Mutating a nanobody against a cyanophage outer membrane protein-like beta-barrel

The target was the cyanophage outer membrane protein-like beta-barrel domain-containing protein from a Bacteroidota bacterium.

Target sequence: MFKKLLAAAAALAASTPAAFAGPYLNWETNLSYTGSDYNSSLHELHVGWEGENGPTSYFIQGGPAYSAVDAADNSGLEFSGKAGGAVAVSESVSIYGELSLVTAVENGYGAKGGVKYSF

Starting nanobody, numbered sequentially along the chain: QVQLVESGGGLVQAGGSLRLSCAASGRTDRIYRMGWFRQAPGKERDIVAAIRWSSGTTYYADSVKGRFTISRDNAKNTVYLQMNSLKPEDTAVYYCNARDGPPRHPEDLYSWGQGTQVTVSS

This is the structural model for those sequences.
């Protein structure tokens, strides 16, 4: 199911006419601590595609990811990806969302959503 | 946030020209692109032209290619729309729009101006 959703998102992004549609490269590092105690890190190098269509914007990205946890035997090279977008529903209100994946013995999945009001 | 102020609209005869300006102020350091949209009565707001702030790359709707030119002045944080060979079909309220940050940052803001009326008489 998730692979079909990623494929559908990629196809929609590639087929949607959009201003400034195009590829990009993205490096992101996420560190996690509890107090001063290191928990984990995730280092991602993604190729992505982004664009705008009227009041909407979108992106999809993916690539290799290095996952490191407190125990060294849990570290390794993985794949991660995310896709999302936003829509300006009025001149003051936008809504946005994102879905994410990180591969592992049991895959990690994430979702984000929000509503932003601009004064 | 970015505040946008349009100017330069008005009444013009078909075949004439107008130049619109949109000055940006406030948090202009994160502008990804600026552009012009237009809305005719009873119609949806459609993109006209846009310019990528960092590169100067431009985009034009098919209906205005060859007639309209978008340009920028980075020192003044201002975008211009030179509208030539105007047609009655170009009559609309023209809105300036800016996006902070790239589409891959979906939480970033869109900013709109108040609009400026362009009327092309036959």
């Amino acid at each position: 199911m998730f692979k079909k959703l990623l494929a559908a998102a990629a196809a929609l992004a590639a087929s949607t006419p959009a201003a400034f549609a195009g590829p990009y490269l993205n490096w992101e590092t996420n560190l996690s601590y509890t107090g001063s105690d290191y928990n984990s890190s995730l280092h991602e190098l993604h190729v992505g595609w982004e664009g705008e269509n009227g009041p909407t914007s979108y992106f999809i990205q993916g690539g290799p990811a290095y996952s490191a946890v407190d125990a060294a035997d849990n570290s390794g090279l993985e794949f991660s990806g995310k896709a999302g977008g936003a829509v300006a529903v009025s001149e003051s209100v936008s809504i946005y969302g994102e879905l994410s994946l990180v591969t592992a013995v049991e895959n990690g999945y994430g979702a984000k959503g929000g509503v932003k009001y601009s004064f | 946030q970015v505040q946008l102020v349009e100017s330069g609209g008005g009444l013009v005869q078909a075949g004439g020209s107008l130049r619109l300006s949109c000055a940006a102020s406030g948090r202009t350091d994160r502008i990804y692109r600026m552009g012009w949209f237009r809305q005719a009565p009873g119609k949806e707001r459609d993109i006209v032209a846009a310019i990528r702030w960092s590169s100067g790359t431009t985009y034009y709707a098919d209906s205005v290619k060859g007639r309209f030119t978008i340009s920028r002045d980075n020192a003044k944080n201002t975008v211009y729309l030179q509208m030539n060979s105007l047609k009655p079909e170009d009559t609309a309220v023209y809105y300036c729009n800016a996006r902070d940050g790239p589409p891959r940052h979906p939480e970033d803001l869109y900013s709109w101006g108040q609009g400026t009326q362009v009327t092309v008489s036959s």

All structures and effects described here were computed from models of the binding interface, not measured.

The first variant put lysine in place of the binder's Arg104, valine in place of Leu109 and methionine in place of Tyr110. Predicted binding went sharply downward. In the parent sequence, these CDR3 residues all met target strands: Arg104 lay against Tyr24 and Phe59 and formed a salt bridge with Glu50, Leu109 touched Lys116, and Tyr110 touched Ala88. The variant could not be placed reliably, leaving the cause unresolved.

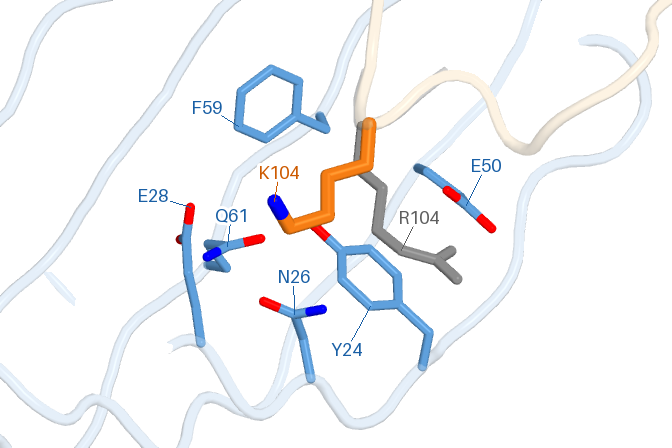
Lysine (new, orange) in place of Arg104 (old, gray), with target residues including Tyr24, Glu50 and Phe59 in blue. Only one of the repeated predictions is pictured each time, with dashes for its possible hydrogen bonds; the discussion ignores those that don't recur across predictions.

With threonine in place of Pro103 and arginine in place of Tyr110, the binder's predicted recognition of the target was far poorer than the parent sequence's. Pro103, in CDR3, had rested on target Glu50, Gly51 and Ser57. Proline restricts the backbone, so losing it may have unsettled the loop, but no dependable complex emerged to distinguish the two mutations.

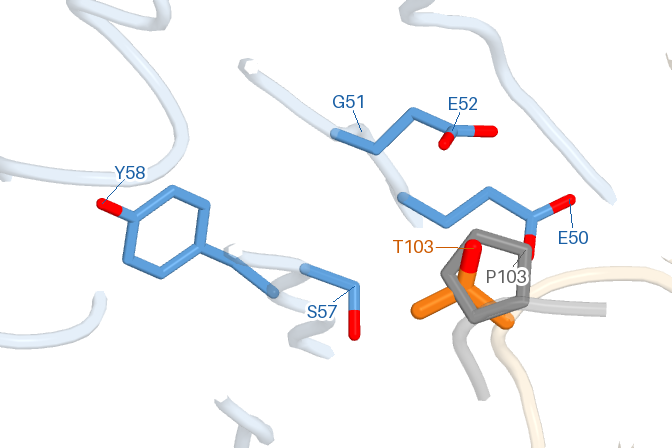
Threonine in place of Pro103, with target Glu50, Gly51 and Ser57.

Swapped into the parent sequence, tyrosine in place of Arg104, isoleucine in place of Glu107 and arginine in place of Tyr110 severely impaired modelled binding. Glu107, also in CDR3, had leaned on target Tyr96 and made a backbone hydrogen bond to target Lys116. The new contacts were too uncertain to read, and the starting design remained the parent.

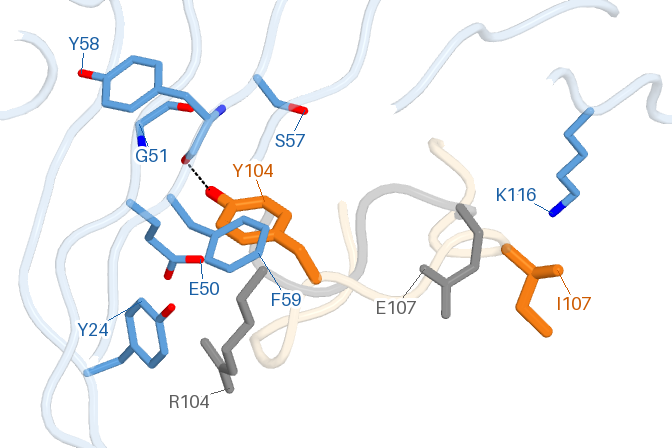
Tyrosine in place of Arg104 and isoleucine in place of Glu107, with target Tyr24, Glu50, Phe59 and Lys116.

The binder was altered by aspartate in place of Ser55, aspartate in place of Leu109 and leucine in place of Tyr110. Its predicted grip tightened. Asp109 formed a salt bridge with target Lys116, offering an opposite charge where leucine had offered only packing, and binder Arg99 gained a salt bridge to target Glu52. Leu110 only grazed the target, and CDR2 position 55 made no lasting contact before or after. The charge pairs plausibly helped, and all three mutations were carried forward.

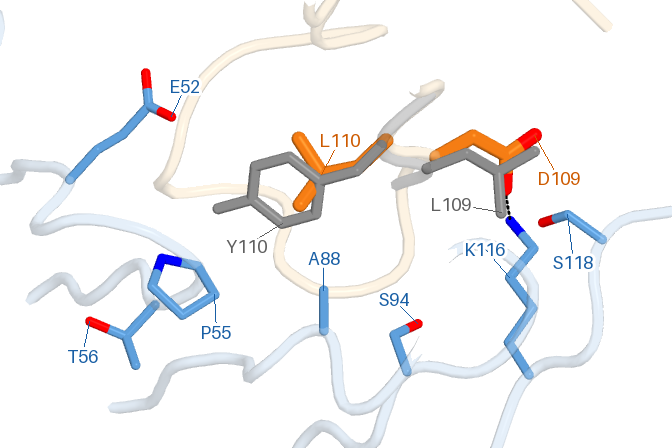
Leucine in place of Tyr110 and aspartate in place of Leu109, with target Pro55, Ala88 and Lys116.

The mutant with alanine in place of Asp108 and tyrosine in place of Leu110 was expected to bind more avidly than this new parent sequence. Position 108 skimmed target Lys116 either way, and the restored tyrosine made only glancing contacts. Elsewhere, framework Arg45 gained a salt bridge to target Glu91 and binder Tyr59 reached target Ala18, while the Arg99 bridge disappeared. The benefit may have come from this broader resettling. Both mutations were kept.

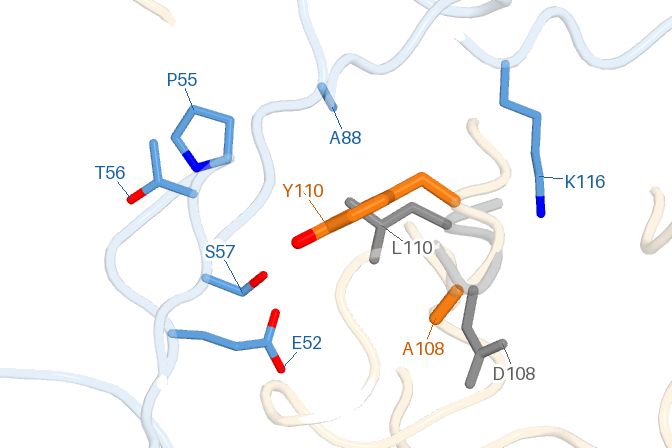
Tyrosine in place of Leu110 and alanine in place of Asp108, with target Glu52, Pro55 and Lys116.

Alanine in place of the binder's Ile51, phenylalanine in place of Tyr59 and glycine in place of Pro103 sent predicted binding steeply downward. In CDR2, Ile51 had hardly reached target Phe20, whereas Tyr59 had covered the target loop from Ala18 to Phe20. No credible bound arrangement was found. Flexible glycine may have loosened CDR3, although shrinking Ile51 could also have disturbed the fold.

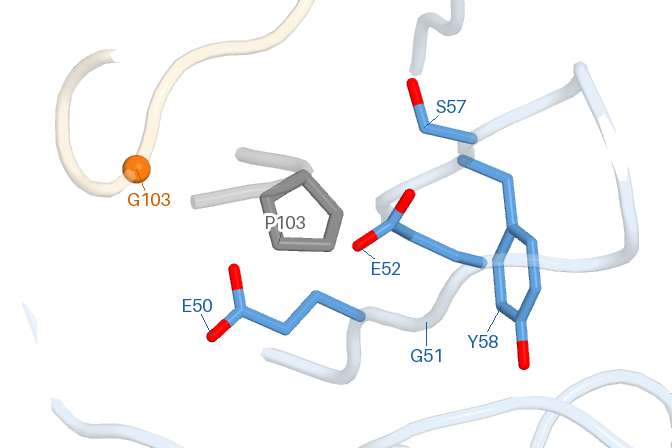
Glycine in place of Pro103, overlaid on the parent's pose, with target Glu50, Gly51 and Ser57.

In the variant with threonine in place of both Arg33 and Tyr110, computed recognition was much poorer than in the parent sequence. Thr33, in CDR1, still touched target Phe20 but, being short and neutral, could not replace arginine's salt bridge to target Glu52. Thr110 scarcely met the target, and the bridge from binder Arg45 to target Glu91 also vanished. New packing by framework Ile47 and Trp112 apparently did not compensate.

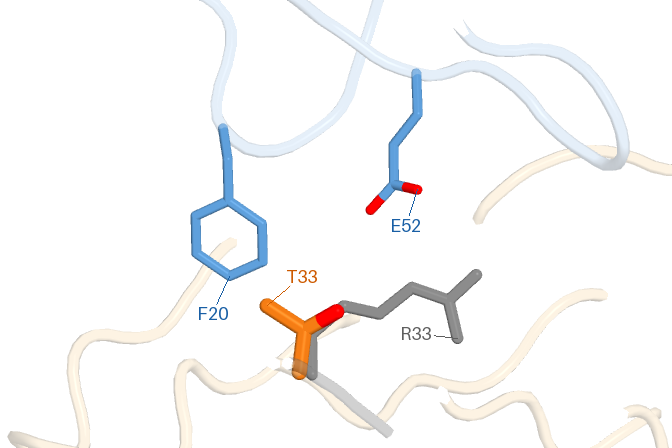
Threonine in place of Arg33, with target Phe20 and Glu52.

Introduced into the parent sequence, phenylalanine in place of Tyr59 and tyrosine in place of Arg104 left predicted binding about the same. The phenylalanine kept the contacts with target Ala18, Ala19 and Phe20. Tyr104 still lay against target Tyr24 and Phe59, and kept the backbone hydrogen bond to target Glu50 while losing the salt bridge and packing there. That bridge therefore seemed dispensable. Neither mutation was adopted from this variant.

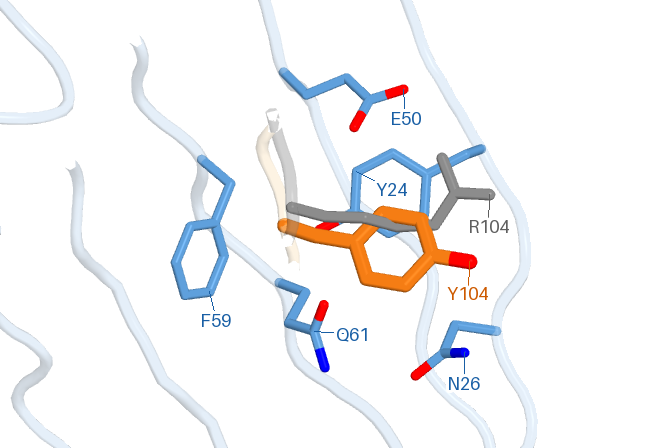
Tyrosine in place of Arg104, with target Tyr24, Glu50 and Phe59.

The binder received isoleucine in place of Thr57 and glycine in place of Asp109. Its modelled grip stayed much as it was, and the parent sequence was retained. Ile57, in CDR2, met target Phe20 as threonine had. Gly109 gave up the salt bridge to target Lys116, so either that bridge mattered less than it had first appeared or the isoleucine offset its loss.

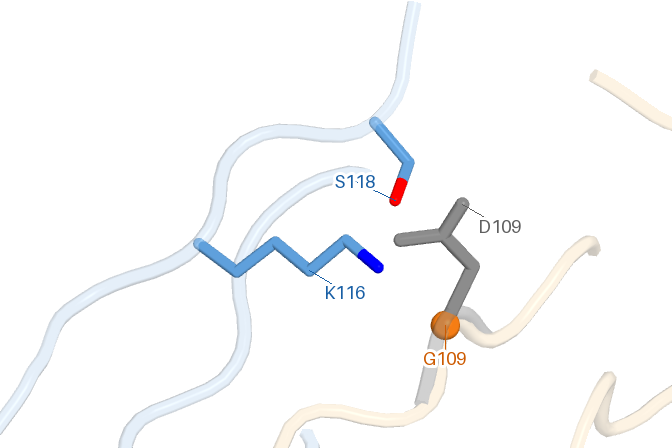
Glycine in place of Asp109, with target Lys116 and Ser118.

The mutant with leucine in place of Arg33, glutamine in place of Arg99 and arginine in place of Pro103 was expected to bind far less avidly than the parent sequence. It removed positive charges near target Glu52 and put a long side chain where proline had fitted against target Glu50 and Gly51. Either could have hurt, but the modelled complex was too uncertain to tell.

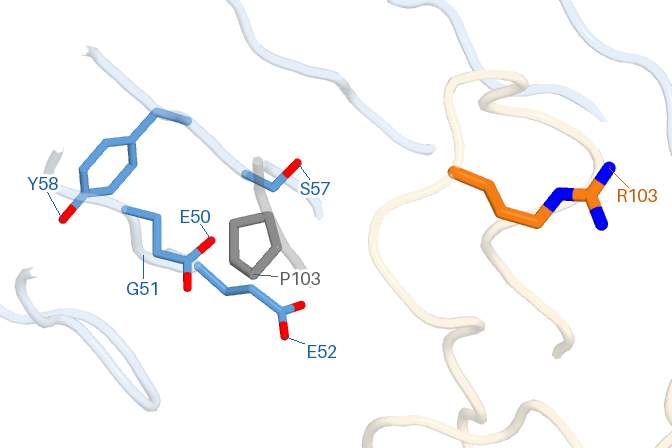
Arginine in place of Pro103, overlaid on the parent's pose, with target Glu50, Gly51 and Glu52.

Leucine in place of the binder's Ile51 and phenylalanine in place of Tyr110 moved predicted binding in no clear direction. Leu51 stayed at the fringe of target Phe20, while Phe110 settled against target Ala88, suggesting that the tyrosine hydroxyl contributed little. Binder Pro103 picked up target Ser57, and binder Tyr59 lost target Ala18. The parent sequence was unchanged.

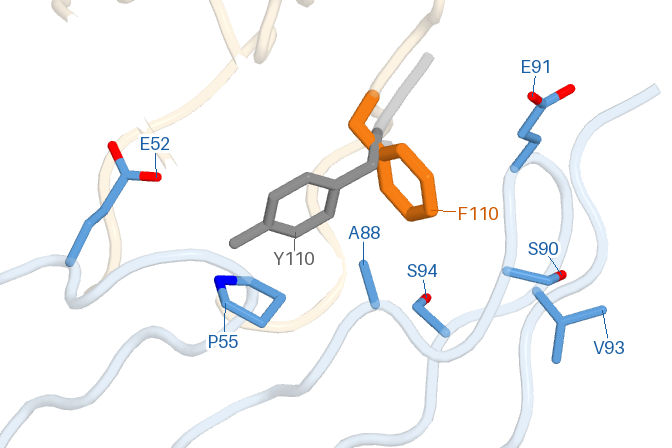
Phenylalanine in place of Tyr110, with target Pro55, Ala88 and Glu91.

In the variant with tyrosine in place of Arg52, phenylalanine in place of Tyr59 and glutamate in place of Pro103, predicted recognition was far poorer than in the parent sequence. Arg52, in CDR2, had lain against target Phe20. Glutamate at 103 would have brought negative charge close to target Glu50 and Glu52, although without a trustworthy placement that repulsion remained a guess.

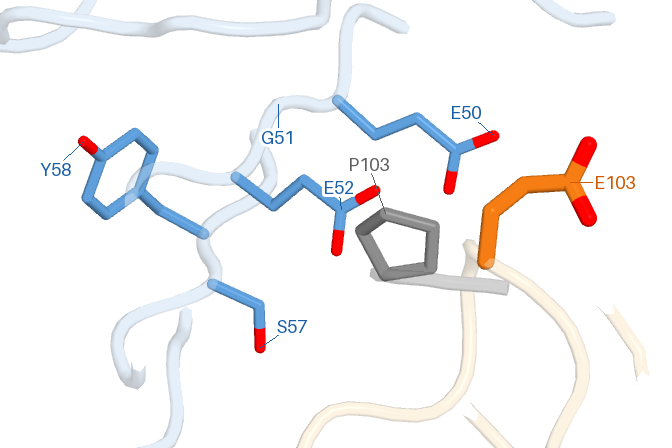
Glutamate in place of Pro103, with target Glu50, Gly51 and Glu52.

Swapped into the parent sequence, leucine in place of Ile31 and phenylalanine in place of Tyr59 boosted computed binding, and both were carried forward. Position 31, in CDR1, had no persistent target contact in either form. Binder Phe59 sat on target Ala19 and Phe20, a nonpolar patch suited to a plain aromatic ring, and binder Pro103 regained target Ser57. The same phenylalanine had brought no net gain alongside Tyr104, so it could not be credited alone, and the contacts did not fully explain the improvement.

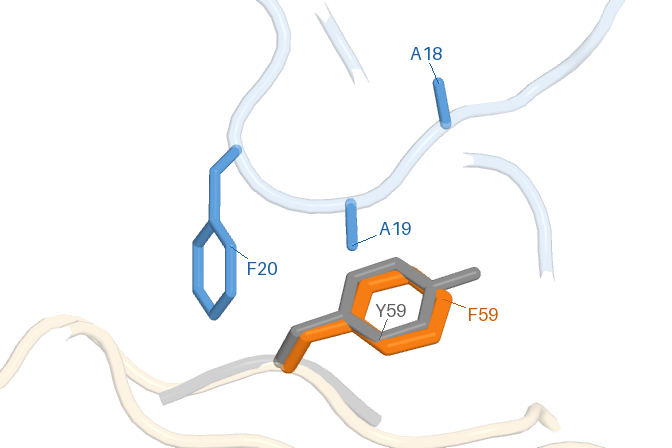
Phenylalanine in place of Tyr59, with target Ala18, Ala19 and Phe20.

The binder was altered by glutamate in place of Asp109 and histidine in place of Tyr110. Its predicted grip loosened. Although it kept the charge, the longer Glu109 traded the salt bridge with target Lys116 for packing and a hydrogen bond at target Ser118. His110 rested on target Ala88, as tyrosine did in the current parent sequence. Because the variant with Gly109 had tolerated losing that bridge, the more polar histidine ring may have shared the blame.

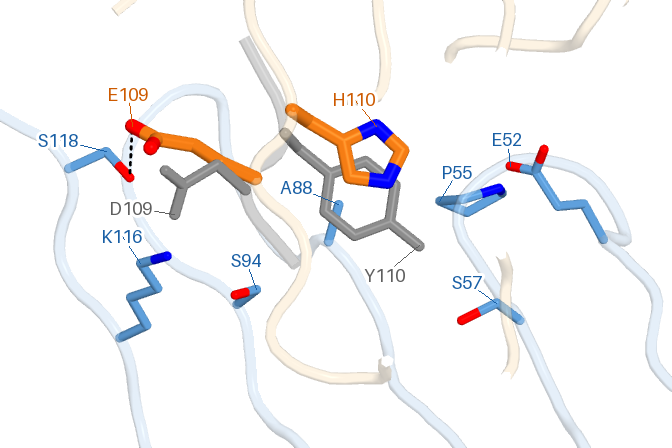
Histidine in place of Tyr110 and glutamate in place of Asp109, with target Ala88, Lys116 and Ser118.

The mutant with histidine in place of Pro103 and valine in place of Glu107 was expected to bind much less avidly than the parent sequence. It found no well-defined position on the target. Valine might have disturbed the contacts with target Tyr96 and Lys116, but the result also matched every earlier variant that replaced the binder's Pro103.

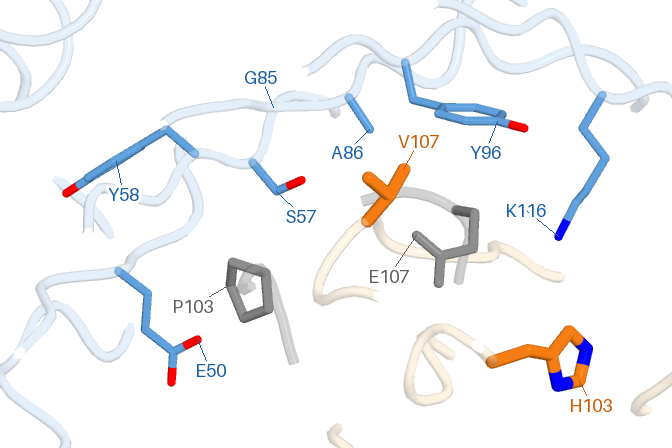
Histidine in place of Pro103 and valine in place of Glu107, overlaid on the parent's pose, with target Glu50, Ser57, Tyr96 and Lys116.

Glutamate in place of the binder's Pro106 and phenylalanine in place of Tyr110 drove predicted binding sharply downward. Pro106, in CDR3, had nestled against target Phe59 and Gly85. Glu106 instead touched target Tyr96 and paired with target Lys112, but lay near the like charge of target Glu98. Phe110 slipped off target Ala88. Since Phe110 had been tolerated earlier, replacing the proline was the likelier cause.

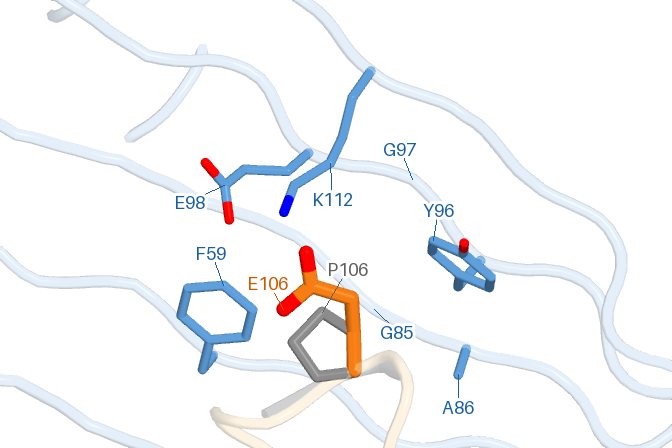
Glutamate in place of Pro106, with target Phe59, Gly85, Glu98 and Lys112.

With histidine in place of Ala50 and arginine in place of Pro106, the binder's modelled recognition was far poorer than the parent sequence's. His50, in CDR2, still touched target Phe20. Arg106 mirrored the glutamate, pairing with target Glu98 while approaching the like charge of target Lys112, and it too lost target Gly85. With opposite target charges side by side, either charge at 106 apparently met repulsion along with attraction, though His50 may also have contributed.

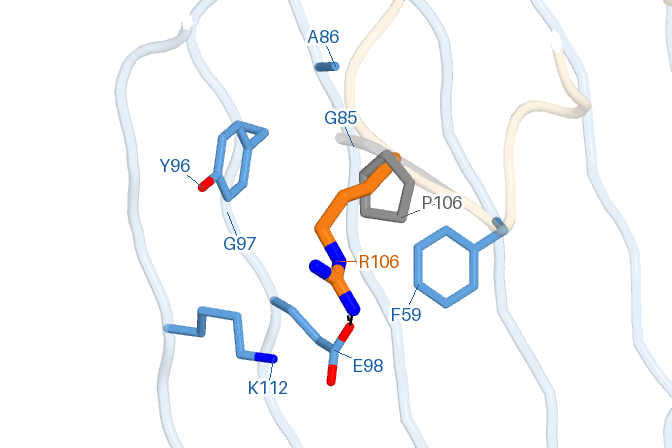
Arginine in place of Pro106, with target Phe59, Tyr96, Glu98 and Lys112.

Introduced into the parent sequence, tryptophan in place of both Arg104 and Pro106 greatly impaired predicted binding. The original residues had shared target Phe59, and two bulky rings may have overcrowded that surface or reshaped the loop. No reliable complex was available to check either idea.

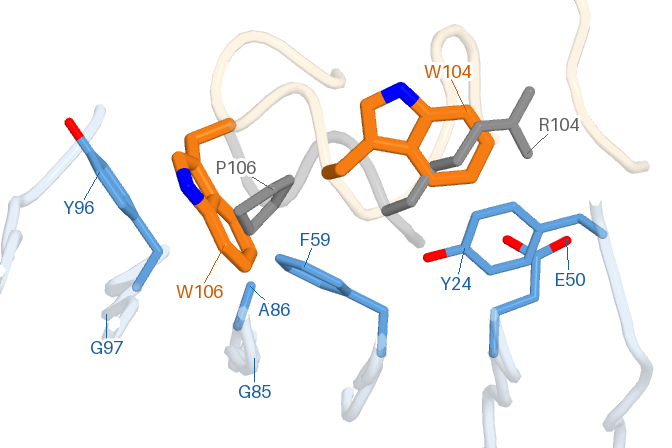
Tryptophan in place of Arg104 and Pro106, with target Tyr24, Glu50, Phe59 and Gly85.

The best design overall was the variant that added Leu31 and Phe59 to the binder's inherited Asp55, Ala108 and Asp109. It was predicted to bind far better than the starting design, with moderate confidence in its modelled interface.

Final sequence: QVQLVESGGGLVQAGGSLRLSCAASGRTDRLYRMGWFRQAPGKERDIVAAIRWSDGTTFYADSVKGRFTISRDNAKNTVYLQMNSLKPEDTAVYYCNARDGPPRHPEADYSWGQGTQVTVSS

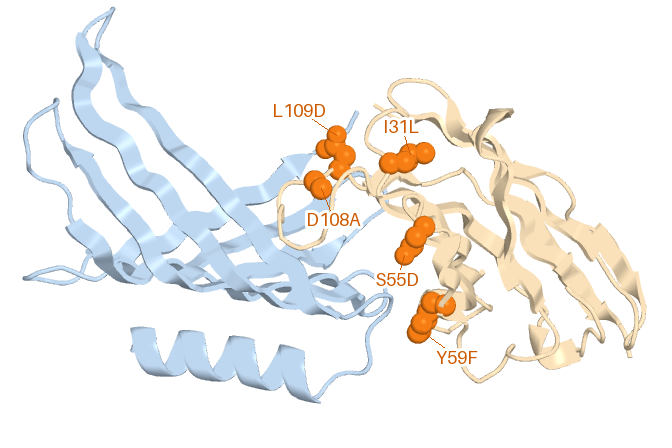
The final complex, with the target pale blue, the binder pale orange and side chains that differ from the start as orange spheres.

The predictions favored a binder that surrounded target Phe20 with Arg33, Ala50, Arg52, Thr57 and an aromatic ring at 59. They also favored positive charges at binder positions 33 and 45, facing target Glu52 and Glu91 respectively. Hydrophobic framework residues completed this surface, with Phe37 and Ile47 on target Gly54 and Trp112 on target Glu91.

Along the target's strands, the predictions favored compact, rigid prolines at CDR3 positions 103 and 106, with Glu107 against target Tyr96. Binder position 104 accepted arginine or tyrosine across target Tyr24 and Phe59, and position 110 suited tyrosine or phenylalanine near target Ala88. Aspartate at 109 complemented target Lys116, although its salt bridge did not appear essential. The changes to avoid were replacing either proline, particularly with a charged or bulky residue, and removing Arg33. Every variant that did so was predicted to bind far worse, though each carried at least one other mutation.